Q: The target is a putative pre-16S rRNA nuclease from Pseudomonadota.

Target sequence: MSLDQALSVPASQQSFLAFDFGLKRTGVAVGNRMLRQATPQATVVAEGDARFAHIEKRIKEWAPDALVVGVPFHPDGASHENTLRAQKFARQLRGRFGLNVYEVDERYSTTEAISAGAKDADAASACIILEQFLRSLP

Starting minibinder: SPSNELLPGGLTLAELIMFSNRFSKAQLRRRGIAPEDATQEDMERIVEEFLAKVAQARGDDDDFYLSLLGSEEALEFFRAFRRRR

A: Every structure and binding outcome here is computed rather than measured.

Q: Binder Phe81 rests against target Trp62. Does changing Phe81 to Leu make a better binder?

A: Yes, it is predicted to, and this mutant becomes the working design. Leu81 still meets Trp62. Binder Arg22 gains a hydrogen bond to the backbone of target Glu61, while binder Arg84 loses its salt bridge to that residue. The smaller hydrophobic side chain may fit more easily beside the tryptophan.

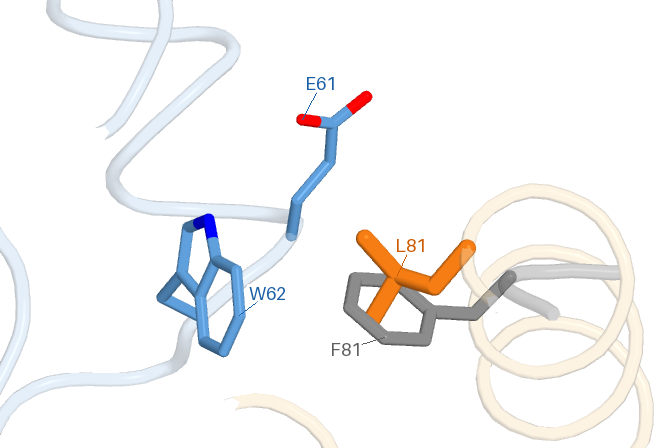
Phe81 to Leu, with the old side chain gray, the new one orange, and target Glu61 and Trp62 blue. Only one of the repeated predictions is pictured each time, with dashes for its possible hydrogen bonds; the text counts only contacts that most of the models share.

Q: Binder Asn21 touches target Ser15 and hydrogen-bonds to the target backbone at Trp62 and Ala63. With Asn21 to Leu, is binding up, down or flat?

A: Down, in the prediction. Leu21 keeps the Ser15 contact but cannot make either hydrogen bond, and its shape apparently offers too little in return.

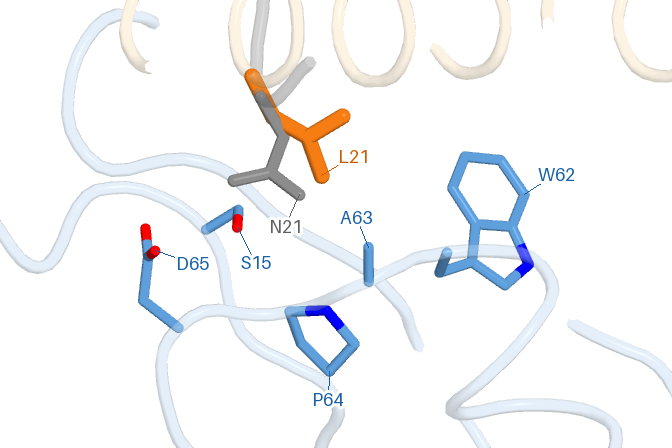
Asn21 to Leu, beside target Ser15, Trp62 and Ala63.

Q: Binder Ile17 lies against target Val30, Gly31, Asn32 and Trp62. Tell me whether Ile17 to Met improves affinity.

A: No, predicted affinity drops sharply. Met17 keeps Gly31 and Asn32 but trades Val30 and Trp62 for target Leu35 and Gln37. Binder Asn21 and Arg22 each lose a hydrogen bond to the target backbone. A flexible, unbranched chain probably fills this spot less well than isoleucine.

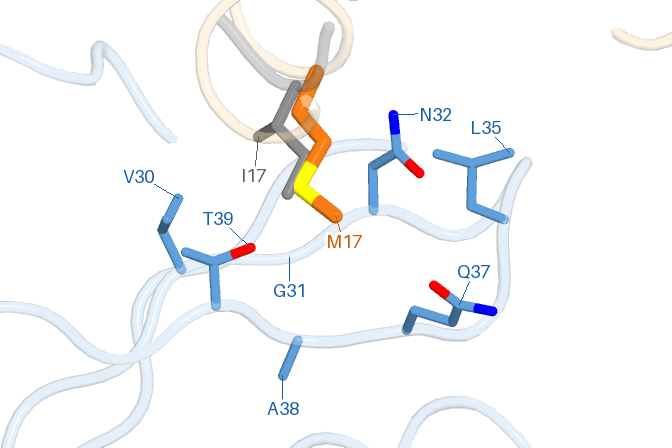
Ile17 to Met, among target Val30, Gly31, Asn32, Leu35 and Gln37.

Q: Binder Phe77 leans on target Glu61. What does Phe77 to His do to the strength of the complex?

A: It weakens the modelled complex. His77 only grazes target Lys60 and Glu61. Binder Arg22 loses its bond to Glu61, and binder Leu81 parts from target Trp62, so the cost may come from unsettling these neighbours.

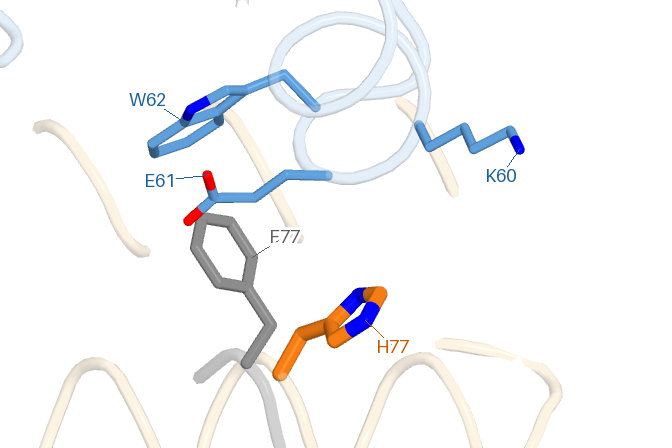
Phe77 to His, near target Lys60, Glu61 and Trp62.

Q: Binder Lys25 bonds to the backbone of target Ala63 and forms a salt bridge with target Asp65. Binder Gln40 and Met43 touch target Ala11, and Met43 also reaches target Ser12 and Gln14. Say what Lys25 to His, Gln40 to Phe and Met43 to Thr together do to the interaction.

A: They are predicted to loosen it. His25 makes only a hydrogen bond to Asp65, Phe40 touches Ala11 and target Pro138, and Thr43 retains just Ala11. Thinner packing and the lost lysine contacts could both matter, but no one substitution can be blamed.

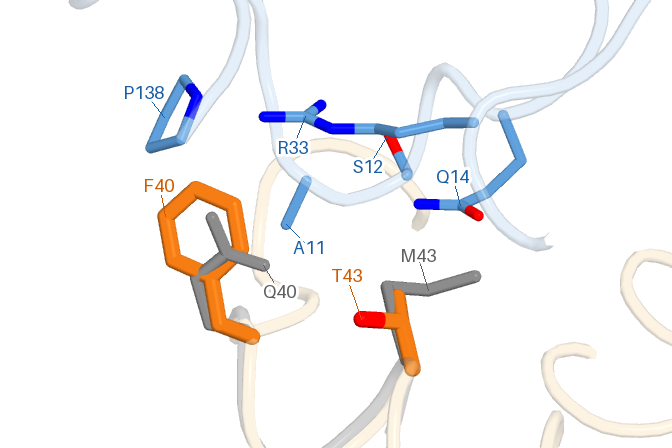
Met43 to Thr and Gln40 to Phe, with target Ala11, Ser12, Gln14 and Pro138.

Q: Binder Leu13 touches target Gln37 and Thr39, binder Met43 the target loop around Ser12, and binder Leu81 target Trp62. Do Leu13 to Arg, Met43 to Lys and Leu81 to Ile make a better binder?

A: No, a far worse one by prediction. The mutant cannot be placed reliably on the target, so its contacts are unknown. Putting charges at two hydrophobic contact positions is a plausible cause, though the three substitutions are not separated.

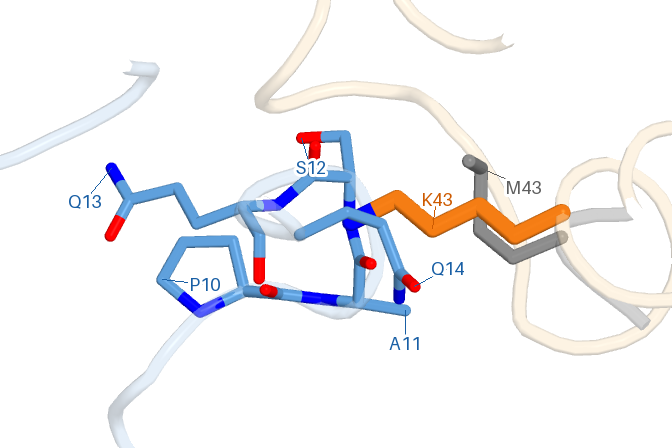
Met43 to Lys, overlaid on the working design's pose near target Ala11, Ser12 and Gln14.

Q: Binder Ile17 covers the target patch around Val30, binder Asn21 bonds to the target backbone, and binder Phe77 meets target Glu61. Is binding up, down or flat with Ile17 to Thr, Asn21 to Asp and Phe77 to Leu?

A: Predicted binding is far down. Thr17 stays on target Gly31 and Asn32 but loses Val30 and Trp62, and Leu77 makes no lasting contact. Asp21 hydrogen-bonds to target Ser15 but sits near the negative charge of target Asp65. Lost packing and repulsion may both contribute.

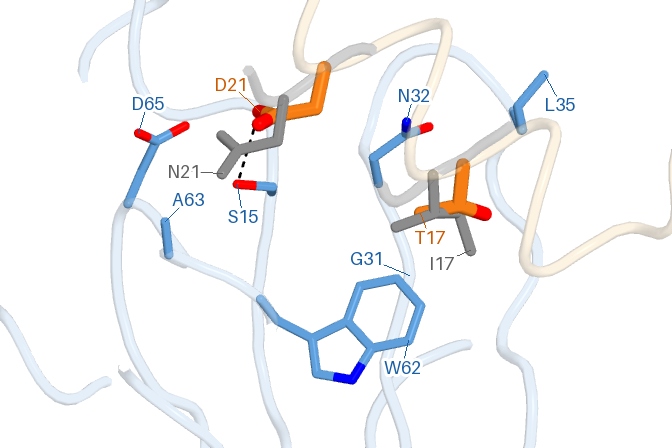
Ile17 to Thr and Asn21 to Asp, with target Ser15, Gly31, Asn32 and Asp65.

Q: Binder Asn21 sits by target Ser15, Trp62 and Ala63. What does Asn21 to Trp do to the strength of the complex?

A: It greatly weakens the predicted complex. Trp21 touches Ser15 and Ala63 and bonds to the Ala63 backbone. However, binder Met18 leaves Trp62, and binder Arg22 and Lys25 lose their bonds to the target backbone. The bulky ring probably pushes its neighbours away from the target.

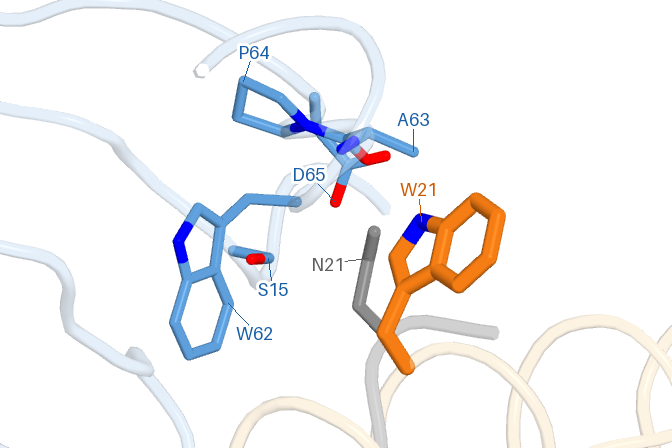
Asn21 to Trp, beside target Ser15, Trp62 and Ala63.

Q: Say what Phe77 to Ala does to the interaction, given that it removes the binder ring lying on target Glu61.

A: Nothing notable; the predicted interaction holds, and the working design keeps Phe77. Ala77 has no persistent contact, while binder Arg84 regains its salt bridge with Glu61. The ring seems dispensable, even though histidine is a poor replacement.

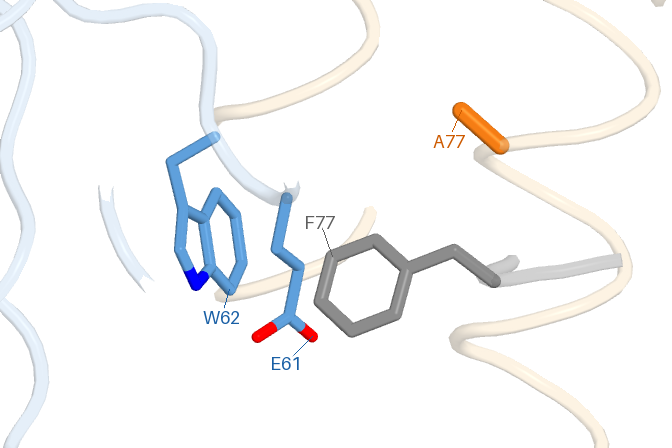
Phe77 to Ala, near target Glu61 and Trp62.

Q: Binder Asn21 has its contact with target Ser15 and its two bonds to the target backbone. Does Asn21 to Val make a better binder?

A: Yes, the prediction improves, and Val21 joins Leu81 in the working design. Valine nestles against target Ser15 and Ala63, although both hydrogen bonds go, as does the salt bridge from binder Lys25 to target Asp65. Since leucine and tryptophan fare worse, a compact fit probably matters more than hydrophobicity alone.

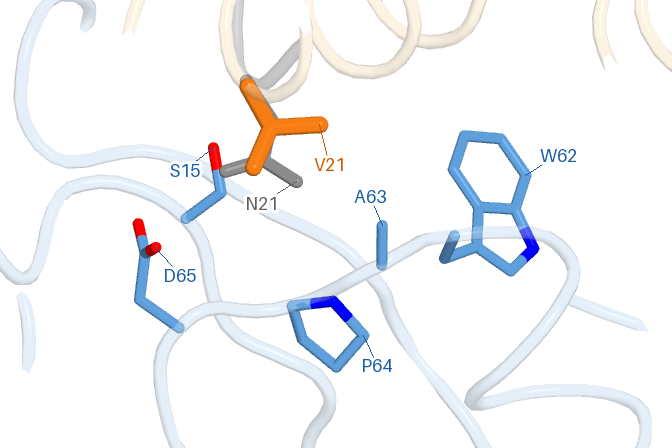
Asn21 to Val, beside target Ser15, Ala63 and Asp65.

Q: Binder Leu13 now touches target Leu35, Gln37, Ala38 and Thr39. Up, down or flat for Leu13 to Met?

A: Computed binding goes down. Met13 keeps only Gln37. Binder Ile17 loses target Trp62, and binder Phe50 and Leu51 lose target Met34. Leucine's branched end may seat the helix better against this target strand.

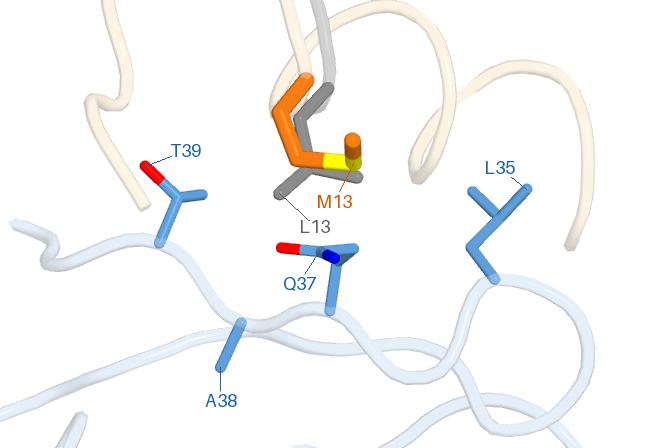
Leu13 to Met, with target Leu35, Gln37, Ala38 and Thr39.

Q: Binder Ile17 still covers target Val30, Gly31, Asn32 and Trp62. Tell me whether Ile17 to Gln improves affinity.

A: No, expected affinity falls steeply. Gln17 hydrogen-bonds to target Ser15, Gly31 and Asn32 and still touches Val30, but loses Trp62. Binder Arg22 and Lys25 also lose their bonds to the target backbone. New polar contacts apparently cannot replace isoleucine's hydrophobic fit.

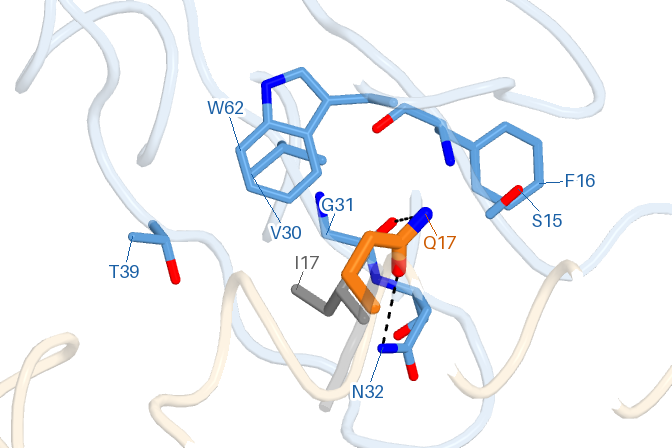
Ile17 to Gln, among target Ser15, Val30, Gly31, Asn32 and Trp62.

Q: Binder Ser3, in a loop, has no regular partner on the target. What does Ser3 to Asp do to the strength of the complex?

A: Nothing notable is predicted, so the working design stays as it is. Asp3 just brushes target Thr39, probably too lightly to matter, and binder Val21 loses its contact with target Ala63.

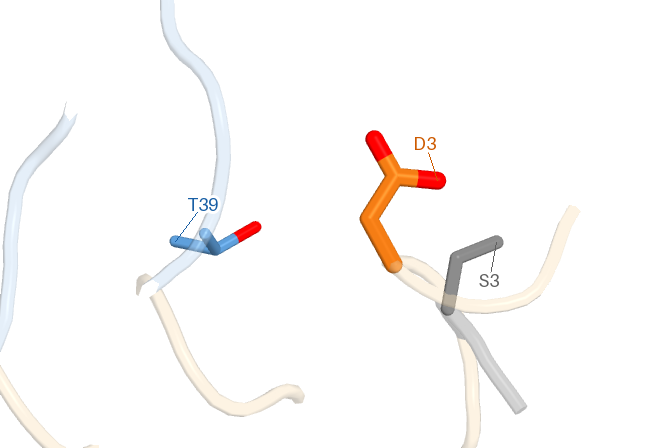
Ser3 to Asp, near target Thr39.

Q: Binder Ser3 remains unengaged, binder Met18 touches target Trp62, and binder Phe77 now meets target Glu61 and Trp62. Say what combining Ser3 to Asp, Met18 to Phe and Phe77 to Met does to the interaction.

A: It tightens the modelled interaction, and all three enter the working design. Asp3 hydrogen-bonds to target Thr39 and touches target Pro40, Phe18 lies against Trp62, and Met77 skims target Lys60 and Glu61. Binder Arg84 recovers its salt bridge with Glu61. Aromatic packing by Phe18 could help, but the gain belongs to the combination, as only Asp3 appears on its own, with little effect.

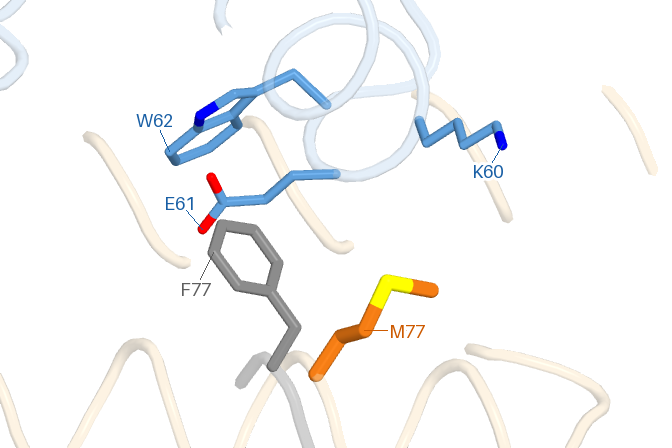
Phe77 to Met, near target Lys60, Glu61 and Trp62.

Q: Binder Asp3 now bonds to target Thr39 and rests on target Pro40. Does Asp3 to Thr make a better binder?

A: No, it is predicted to be about the same, and Asp3 stays. Thr3 touches both residues without the hydrogen bond, which suggests that neither the bond nor the charge is essential.

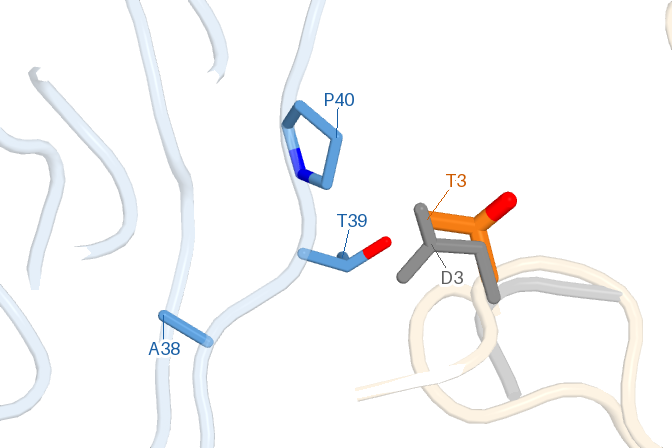
Asp3 to Thr, with target Ala38, Thr39 and Pro40.

Q: Binder Asp3 meets target Thr39 and Pro40, while binder Phe18 and Leu81 share target Trp62. Is binding up, down or flat with Asp3 to Lys, Phe18 to Ile and Leu81 to Arg?

A: Far down, as computed. Lys3 forms a salt bridge with target Glu131, Ile18 still touches Trp62, and Arg81 swaps Trp62 for a salt bridge with target Glu61. Binder Val21 loses target Ser15, and binder Arg22 and Lys25 lose their bonds to the target backbone. Disruption around Trp62 may outweigh the new charge pairs, though each substitution's share is unknown.

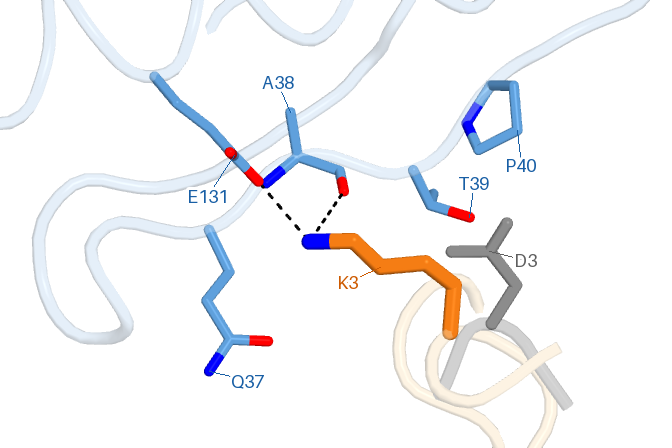
Asp3 to Lys, with target Ala38, Thr39, Pro40 and Glu131.

Q: Binder Asp3 contacts target Thr39 and Pro40, binder Val21 contacts target Ser15 and Ala63, and binder Ser67 has no stable target contact. Tell me whether Asp3 to Ala, Val21 to Asp and Ser67 to Asp improve affinity.

A: No, predicted affinity drops a long way. Neither Ala3 nor Asp67 holds on to the target. Asp21 bonds to Ser15 but again lies near target Asp65, and binder Ile17 loses target Trp62. Repulsion fits both mutants containing Asp21, though neither isolates it.

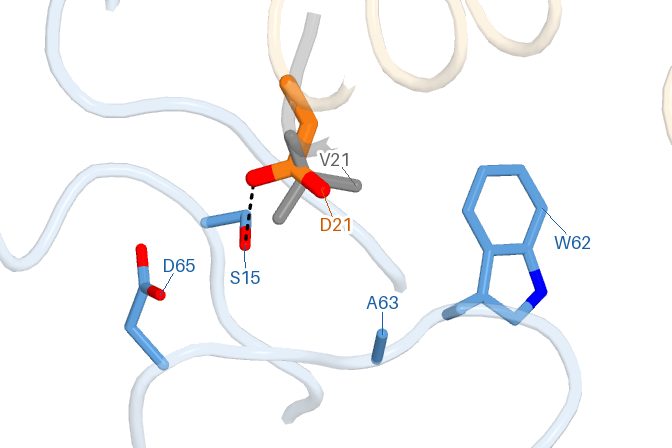
Val21 to Asp, beside target Ser15, Trp62, Ala63 and Asp65.

Q: Which design comes out best overall?

A: The working design carrying Ser3 to Asp, Met18 to Phe, Asn21 to Val, Phe77 to Met and Phe81 to Leu. It is predicted to bind far better than the start, with a confidently modelled interface.

Final sequence: SPDNELLPGGLTLAELIFFSVRFSKAQLRRRGIAPEDATQEDMERIVEEFLAKVAQARGDDDDFYLSLLGSEEALEMFRALRRRR

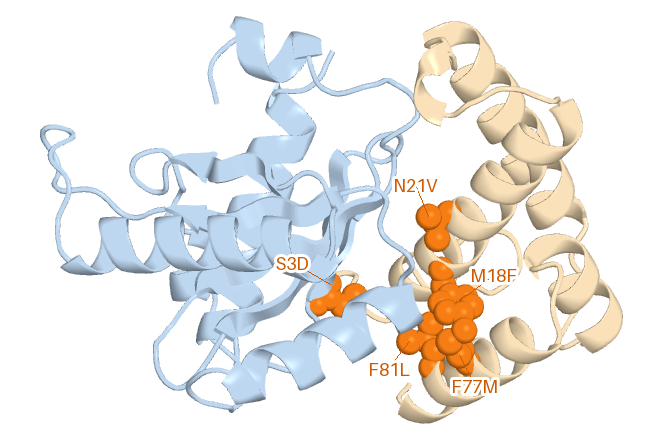
The whole final complex, with the target pale blue, the binder pale orange and the side chains that differ from the start as orange spheres.

Q: What does this target want from a binder?

A: The predictions favor closely fitting hydrophobic side chains along the binder's first helix: Leu13 on target Gln37 and Thr39, Ile17 on target Val30 through Asn32 and Trp62, and compact Val21 on target Ser15 and Ala63. Target Trp62 is also covered by binder Leu81 and Phe18, the latter supported only as part of a combination.

Around this core, they favor keeping the hydrogen bonds from binder Arg22 and Lys25 to the target backbone, which often vanish in poorer mutants, and probably binder Met43 on target Ala11 and Ser12. Binder positions 3 and 77 allow more variety, although His77 is disfavored.

They argue against methionine at binder position 13 or 17, glutamine at 17, and leucine or tryptophan at 21. Less certainly, they also disfavor a negative charge near target Asp65 and charged residues at the hydrophobic contacts. Extra hydrogen bonds or salt bridges are not expected to help when they cost the core its fit.